Biochemist: The target is a DUF2249 domain-containing protein from Haloglomus.

Target sequence: MSRARRLPEFEHAPTDRPRERLDHVEAGPPTPLKETLERLVELPDETVLVQFNDRAPQHLYPKLDDRGYEFETVTADDVAVTAIWK

Starting minibinder: ESLAEIYRRKERILLAILRRVARELGVDPASISEEERDGAMQAADGMSPAEFERWIRGEIREALRR

Predicted complex (target, then binder):
């Protein structure tokens, strides 16, 4: 079994909702952008998507904002973890 | 100013660089697909505009050699 990456403590992201993980630390373009946006469309509104990347996904922030999502990135141990929710 | 607004401004700068470098190298900016543009923007995470310019120039030159 692969070990799930540890979730950091988020300052703003909801803690009382289901979470879905999406690990893109070793993925390259365009997979992380495409999969993140597609998964957000598929998930129930109450689910928080937690995306892992090797750096802060700056390119996502305008796209998330345009689609009405809130988000928060925490970087720890050379992994950027972004929570995305509505 | 929100993170989305900060990085929306960066995106506008990066797209302007992409279009300018494409023209300099003889590529019609209108021929760049949405997929290619999105991939370049994703690759630019963590780069300054100057770093992106150097990187994208290399990428376009390499693509033209193929």
């Amino acid at each position: 079994m692969s070990r799930a990456r540890r979730l950091p403590e988020f300052e703003h992201a909801p803690t009382d909702r289901p979470r879905e993980r999406l690990d893109h630390v070793e993925a390259g373009p365009p997979t992380p952008l495409k999969e993140t946006l597609e998964r957000l469309v598929e998930l129930p509104d109450e689910t928080v998507l937690v995306q892992f990347n090797d750096r802060a996904p700056q390119h996502l922030y305008p796209k998330l904002d345009d689609r009405g999502y809130e988000f928060e990135t925490v970087t720890a141990d050379d992994v950027a973890v972004t929570a995305i929710w509505k | 100013e929100s993170l989305a607004e900060i990085y929306r401004r960066k995106e506008r700068i990066l797209l302007a660089i992409l279009r300018r470098v494409a023209r300099e190298l003889g590529v019609d900016p209108a021929s760049i697909s949405e997929e290619e543009r999105d991939g370049a923007m994703q690759a630019a995470d963590g780069m300054s505009p100057a770093e992106f310019e150097r990187w994208i120039r290399g990428e376009i030159r390499e693509a033209l050699r193929r």

Structural biologist: Every structure and binding effect we discuss is computed rather than measured.

Biochemist: What does Y7→A do, in the binder's first helix?

Structural biologist: Predicted binding is stronger, so this becomes the current lead. Alanine gives up tyrosine's hydrogen bond to target Q58 but still rests against Y61 and P62, and binder L3 now reaches Y61 too. Removing the ring may let the helix sit more snugly.

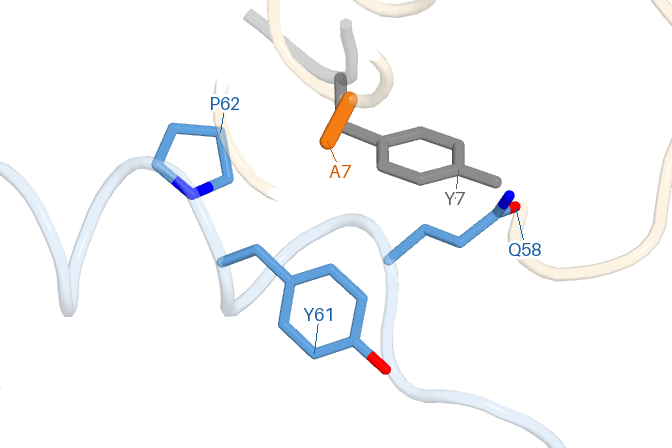
Y7→A beside target Q58, Y61 and P62, with the old side chain gray, the new one orange and target residues blue. The close-ups each come from a single predicted structure, whose polar contacts are dashed; only those that persist from model to model count as bonds in the text.

Biochemist: And G46→N, in the loop after the second helix?

Structural biologist: That is expected to hurt. Glycine grazes target Q58, whereas asparagine leans on R55, and binder D45 shifts a backbone hydrogen bond from R55 to Q58. The loop may need glycine's flexibility, so G46 stays.

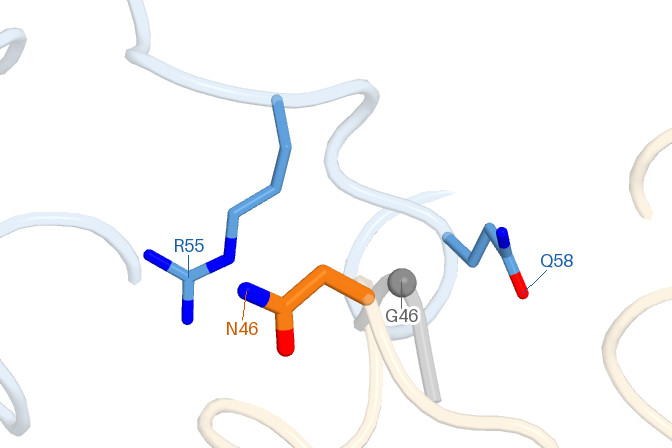
G46→N with target R55 and Q58.

Biochemist: How about A4→G, in the first helix?

Structural biologist: Predicted binding hardly changes, and we keep alanine. Contact with target Y61 and D65 becomes faint, and binder R8 loses its salt bridge to D65. Apparently neither loss costs much here.

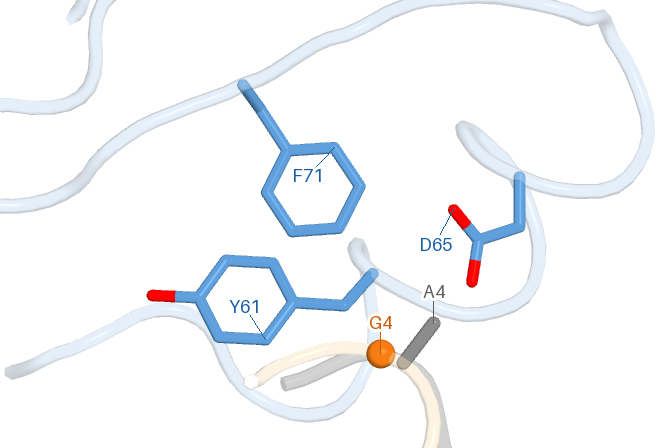
A4→G with target Y61, D65 and F71.

Biochemist: What happens with D45→S in the loop?

Structural biologist: It is predicted to destabilize the complex greatly. Serine preserves the hydrogen bonds to the target backbone at Q58 and H59, but loses a further one to H59 and the close fit along P57, Q58 and H59. Aspartate's charge and reach probably both matter.

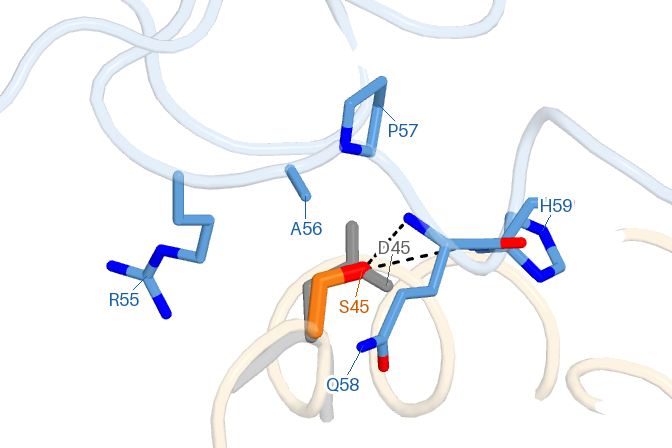
D45→S with target R55, P57, Q58 and H59.

Biochemist: And Q42→L, in the second helix?

Structural biologist: Predicted binding is much weaker. Glutamine touches target P29, P32 and H59, while leucine meets only P29 and P30. Despite the surrounding prolines, this spot seems to favor a polar tip.

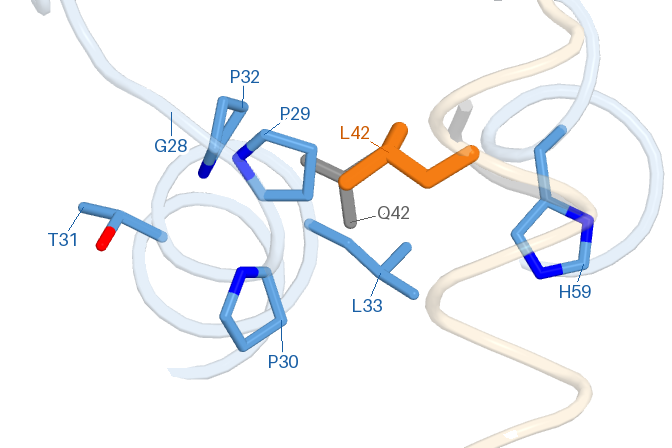
Q42→L with target P29, P30, P32 and H59.

Biochemist: What about R8→A, in the first helix?

Structural biologist: We expect that to hurt. Arginine forms salt bridges with target D65 and D66, and alanine retains only the contact with P62. That acidic pair likely needs a positive partner.

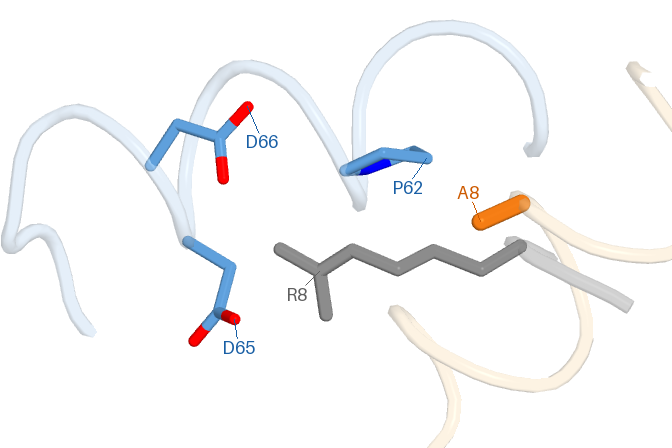
R8→A with target P62, D65 and D66.

Biochemist: How does Q42→E fare?

Structural biologist: It is predicted to stabilize the complex, and joins A7 in the current lead. Glutamate stays against target P29, trades P32 and H59 for L33, and hydrogen-bonds to the L33 backbone. Target H59 also changes partners, losing some contact with binder D45 and gaining D38 and M41. Leucine causes the same loss at D45 but cannot make that backbone bond, which may explain the difference.

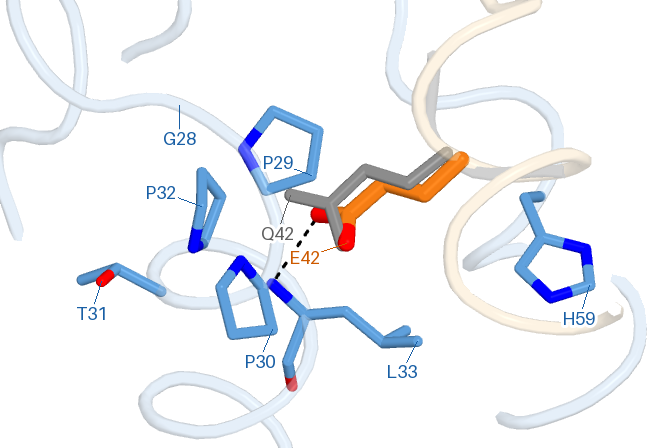
Q42→E with target P29, P32, L33 and H59.

Biochemist: What does G39→P do to the second helix?

Structural biologist: Predicted binding is far weaker. Glycine only brushes target P29, and with proline there is no reliable placement of the binder to read contacts from. Proline lacks a backbone NH and may distort the helix carrying binder D38 and E42.

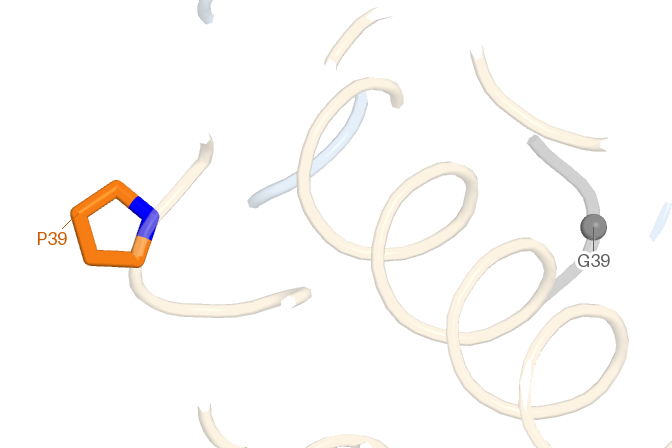
G39→P laid onto the earlier design's pose, with no target residue near enough to draw.

Biochemist: And D45→E?

Structural biologist: The predicted effect is about neutral, so aspartate stays. Glutamate keeps the hydrogen bonds to the target backbone at Q58 and H59 and adds a salt bridge to R55, though binder A7 loses touch with Y61. Either acid seems to suit this loop.

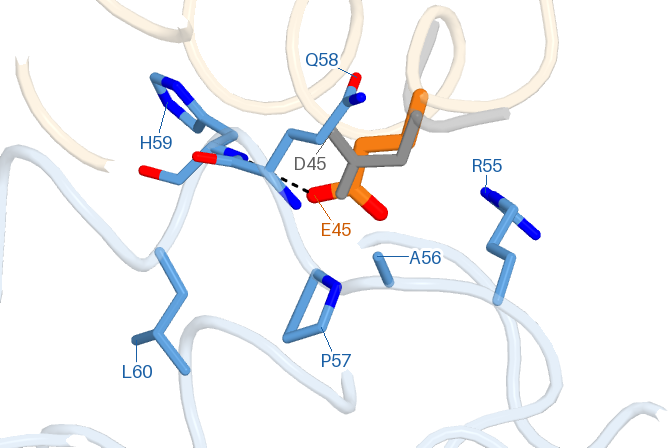
D45→E with target R55, P57, Q58 and H59.

Biochemist: What comes of D38→N, in the second helix?

Structural biologist: Binding is predicted to weaken. Aspartate hydrogen-bonds to target H59 and forms a salt bridge with K63. Asparagine touches L33, gives up the H59 bond and offers K63 only a neutral hydrogen bond. The two are similar in shape, which points to charge.

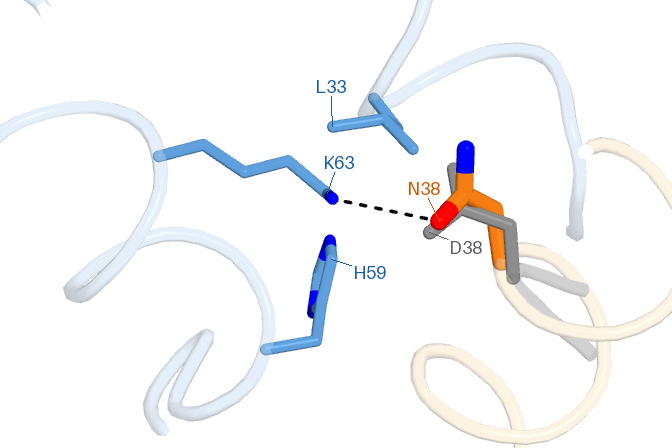
D38→N with target L33, H59 and K63.

Biochemist: And D38→R?

Structural biologist: That is expected to hurt badly. Both of aspartate's interactions vanish, and arginine finds no lasting partner on the target. It probably repels target K63, consistent with the order here: negative, then neutral, then positive.

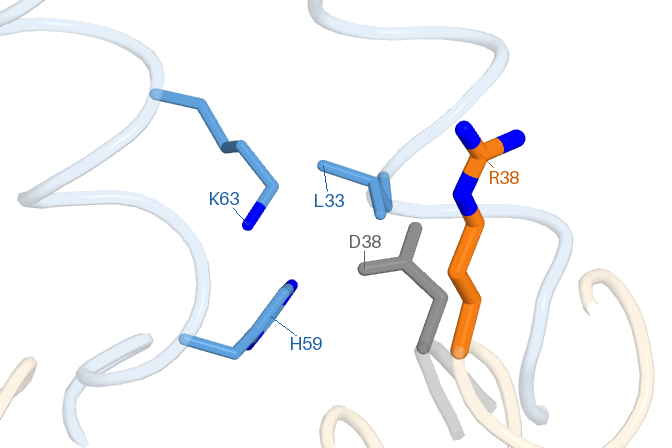
D38→R with target L33, H59 and K63.

Biochemist: What is the result of D45→W?

Structural biologist: A large predicted destabilization. Tryptophan lies against target Q58 and H59 but loses the hydrogen bonds to their backbone and the contacts with R55 and P57. Binder K10 and D38 lose hydrogen bonds too. The bulky ring likely cannot nestle where a carboxylate does.

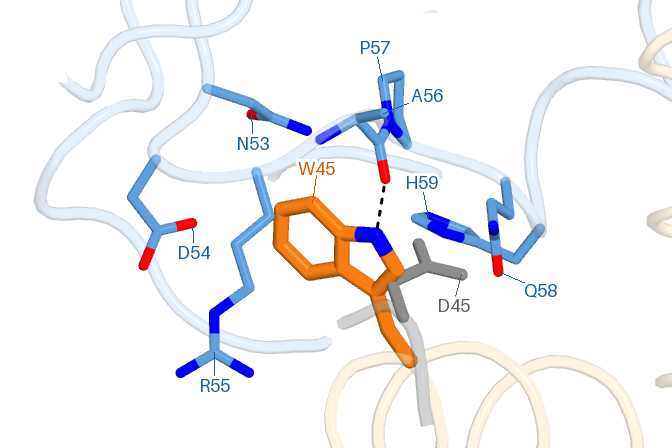
D45→W with target R55, P57, Q58 and H59.

Biochemist: How does R8→S compare with the current lead?

Structural biologist: Its predicted binding is weaker. Serine scarcely reaches target P62, losing arginine's hydrogen bond to that backbone and both salt bridges, to D65 and D66. Like alanine, it is short and uncharged, so polarity alone seems insufficient.

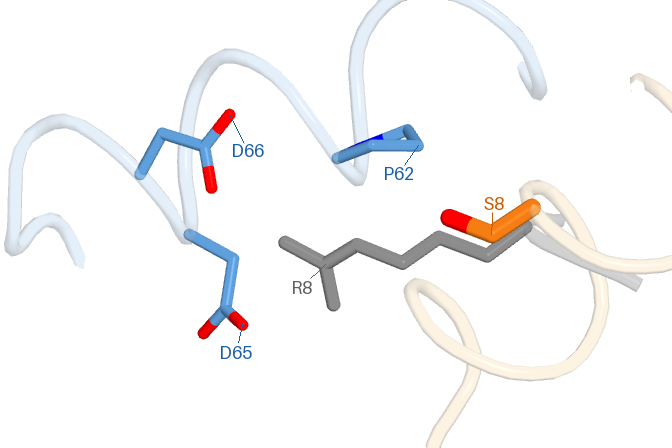
R8→S with target P62, D65 and D66.

Biochemist: What about E11→W, in the first helix?

Structural biologist: It is predicted to destabilize the complex severely. Glutamate only skims target H59 and P62, and tryptophan makes no steady contact, so direct contacts explain little. Binder D38 and M41 both let go of H59, suggesting that the ring disturbs the fit nearby.

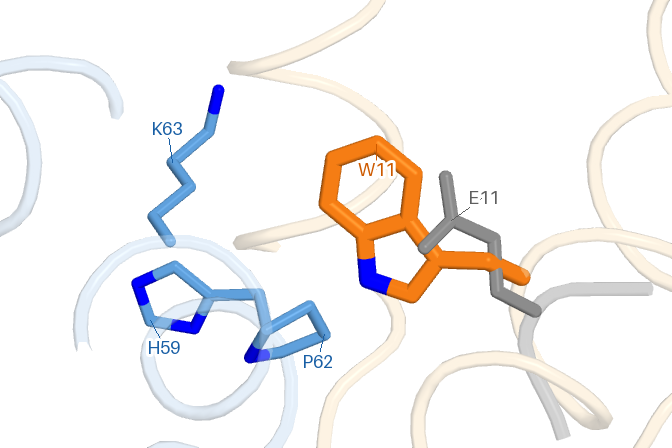
E11→W with target H59, P62 and K63.

Biochemist: And its neighbor, K10→N?

Structural biologist: Weaker predicted binding. Both side chains hydrogen-bond to target Q58, so that bond doesn't explain it. Binder A4 loses contact with Y61, and A7 with Q58. The shorter asparagine, which is also less suited to helices, may shift this segment.

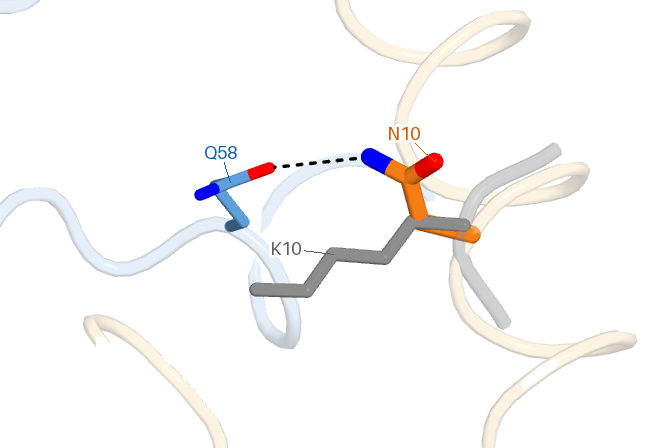
K10→N with target Q58.

Biochemist: What does A4→F do?

Structural biologist: We expect it to hurt a great deal. Phenylalanine keeps contact with target D65 but swaps Y61 for P62, while binder L3 loses F71 and R8 loses D65. Glycine also breaks that R8 salt bridge without a clear penalty, so crowding is the likelier cause.

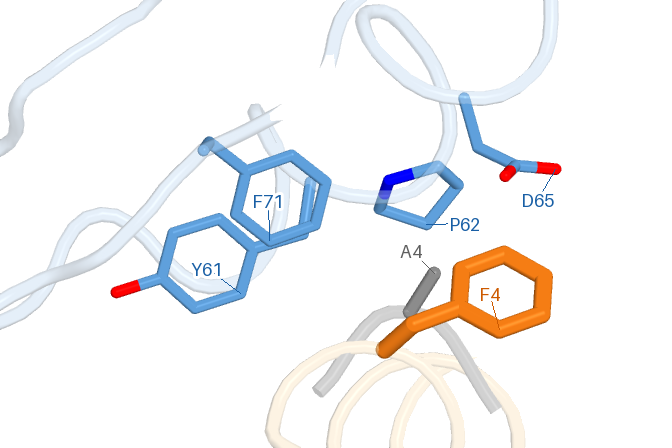
A4→F with target Y61, P62, D65 and F71.

Biochemist: How about G39→E?

Structural biologist: It is expected to help, and the current lead now carries A7, E39 and E42. Glutamate settles against target P29, which glycine only grazes. The gain could come from that contact or from a steadier helix, since glycine favors helices poorly.

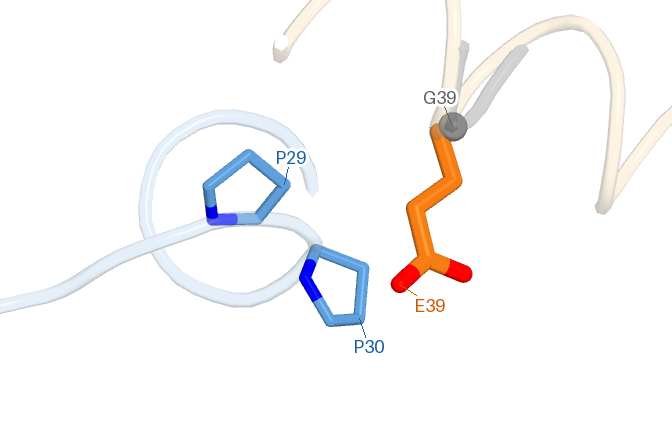
G39→E with target P29 and P30.

Biochemist: And E39→A from there?

Structural biologist: Predicted binding is essentially unchanged, so glutamate stays. Alanine has only a glancing contact with target P29, which suggests that neither this contact nor the charge matters much. Helix preference fits all four residues: glutamate and alanine do well, glycine less well, and proline worst.

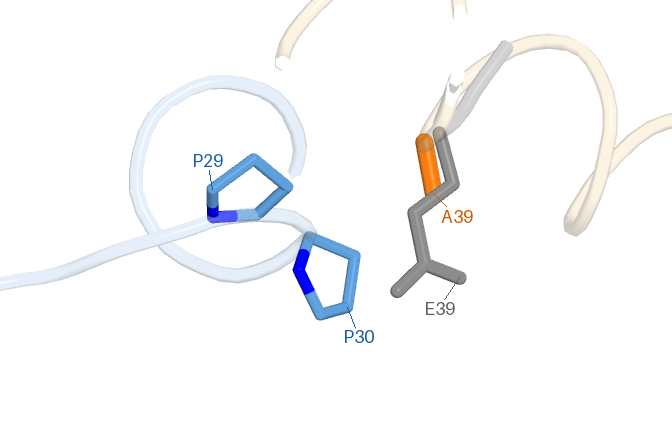
E39→A with target P29 and P30.

Biochemist: Which design is best overall?

Structural biologist: The one with Y7→A + Q42→E + G39→E. Its predicted binding is much stronger than the starting design's, and its interface is modelled with confidence.

Final sequence: ESLAEIARRKERILLAILRRVARELGVDPASISEEERDEAMEAADGMSPAEFERWIRGEIREALRR

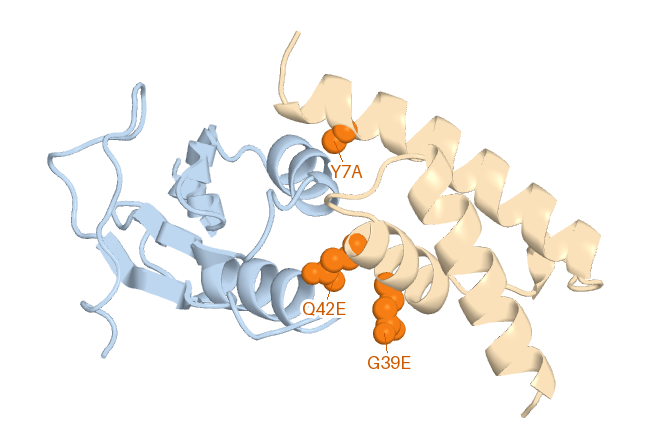
The whole final complex, with the target pale blue, the binder pale orange and side chains that differ from the start as orange spheres.

Biochemist: So what does this target want from a binder?

Structural biologist: On the first helix, the predictions favor small residues at binder positions 4 and 7, against target Y61, with L3 reaching F71. They favor arginine at 8 for target D65 and D66, and lysine over asparagine at 10, beside Q58.

Further along, they favor three acids on the binder: D38 for target K63 and H59, E42 for the L33 backbone, and aspartate or glutamate at 45 for the backbone of Q58 and H59. Position 39 does best with a helix-forming residue, and 46 prefers glycine to asparagine.

They disfavor bulky aromatics at binder positions 4, 7, 11 and 45, short uncharged residues at 8 and 45, losing or reversing the charge at 38, proline at 39 and leucine at 42.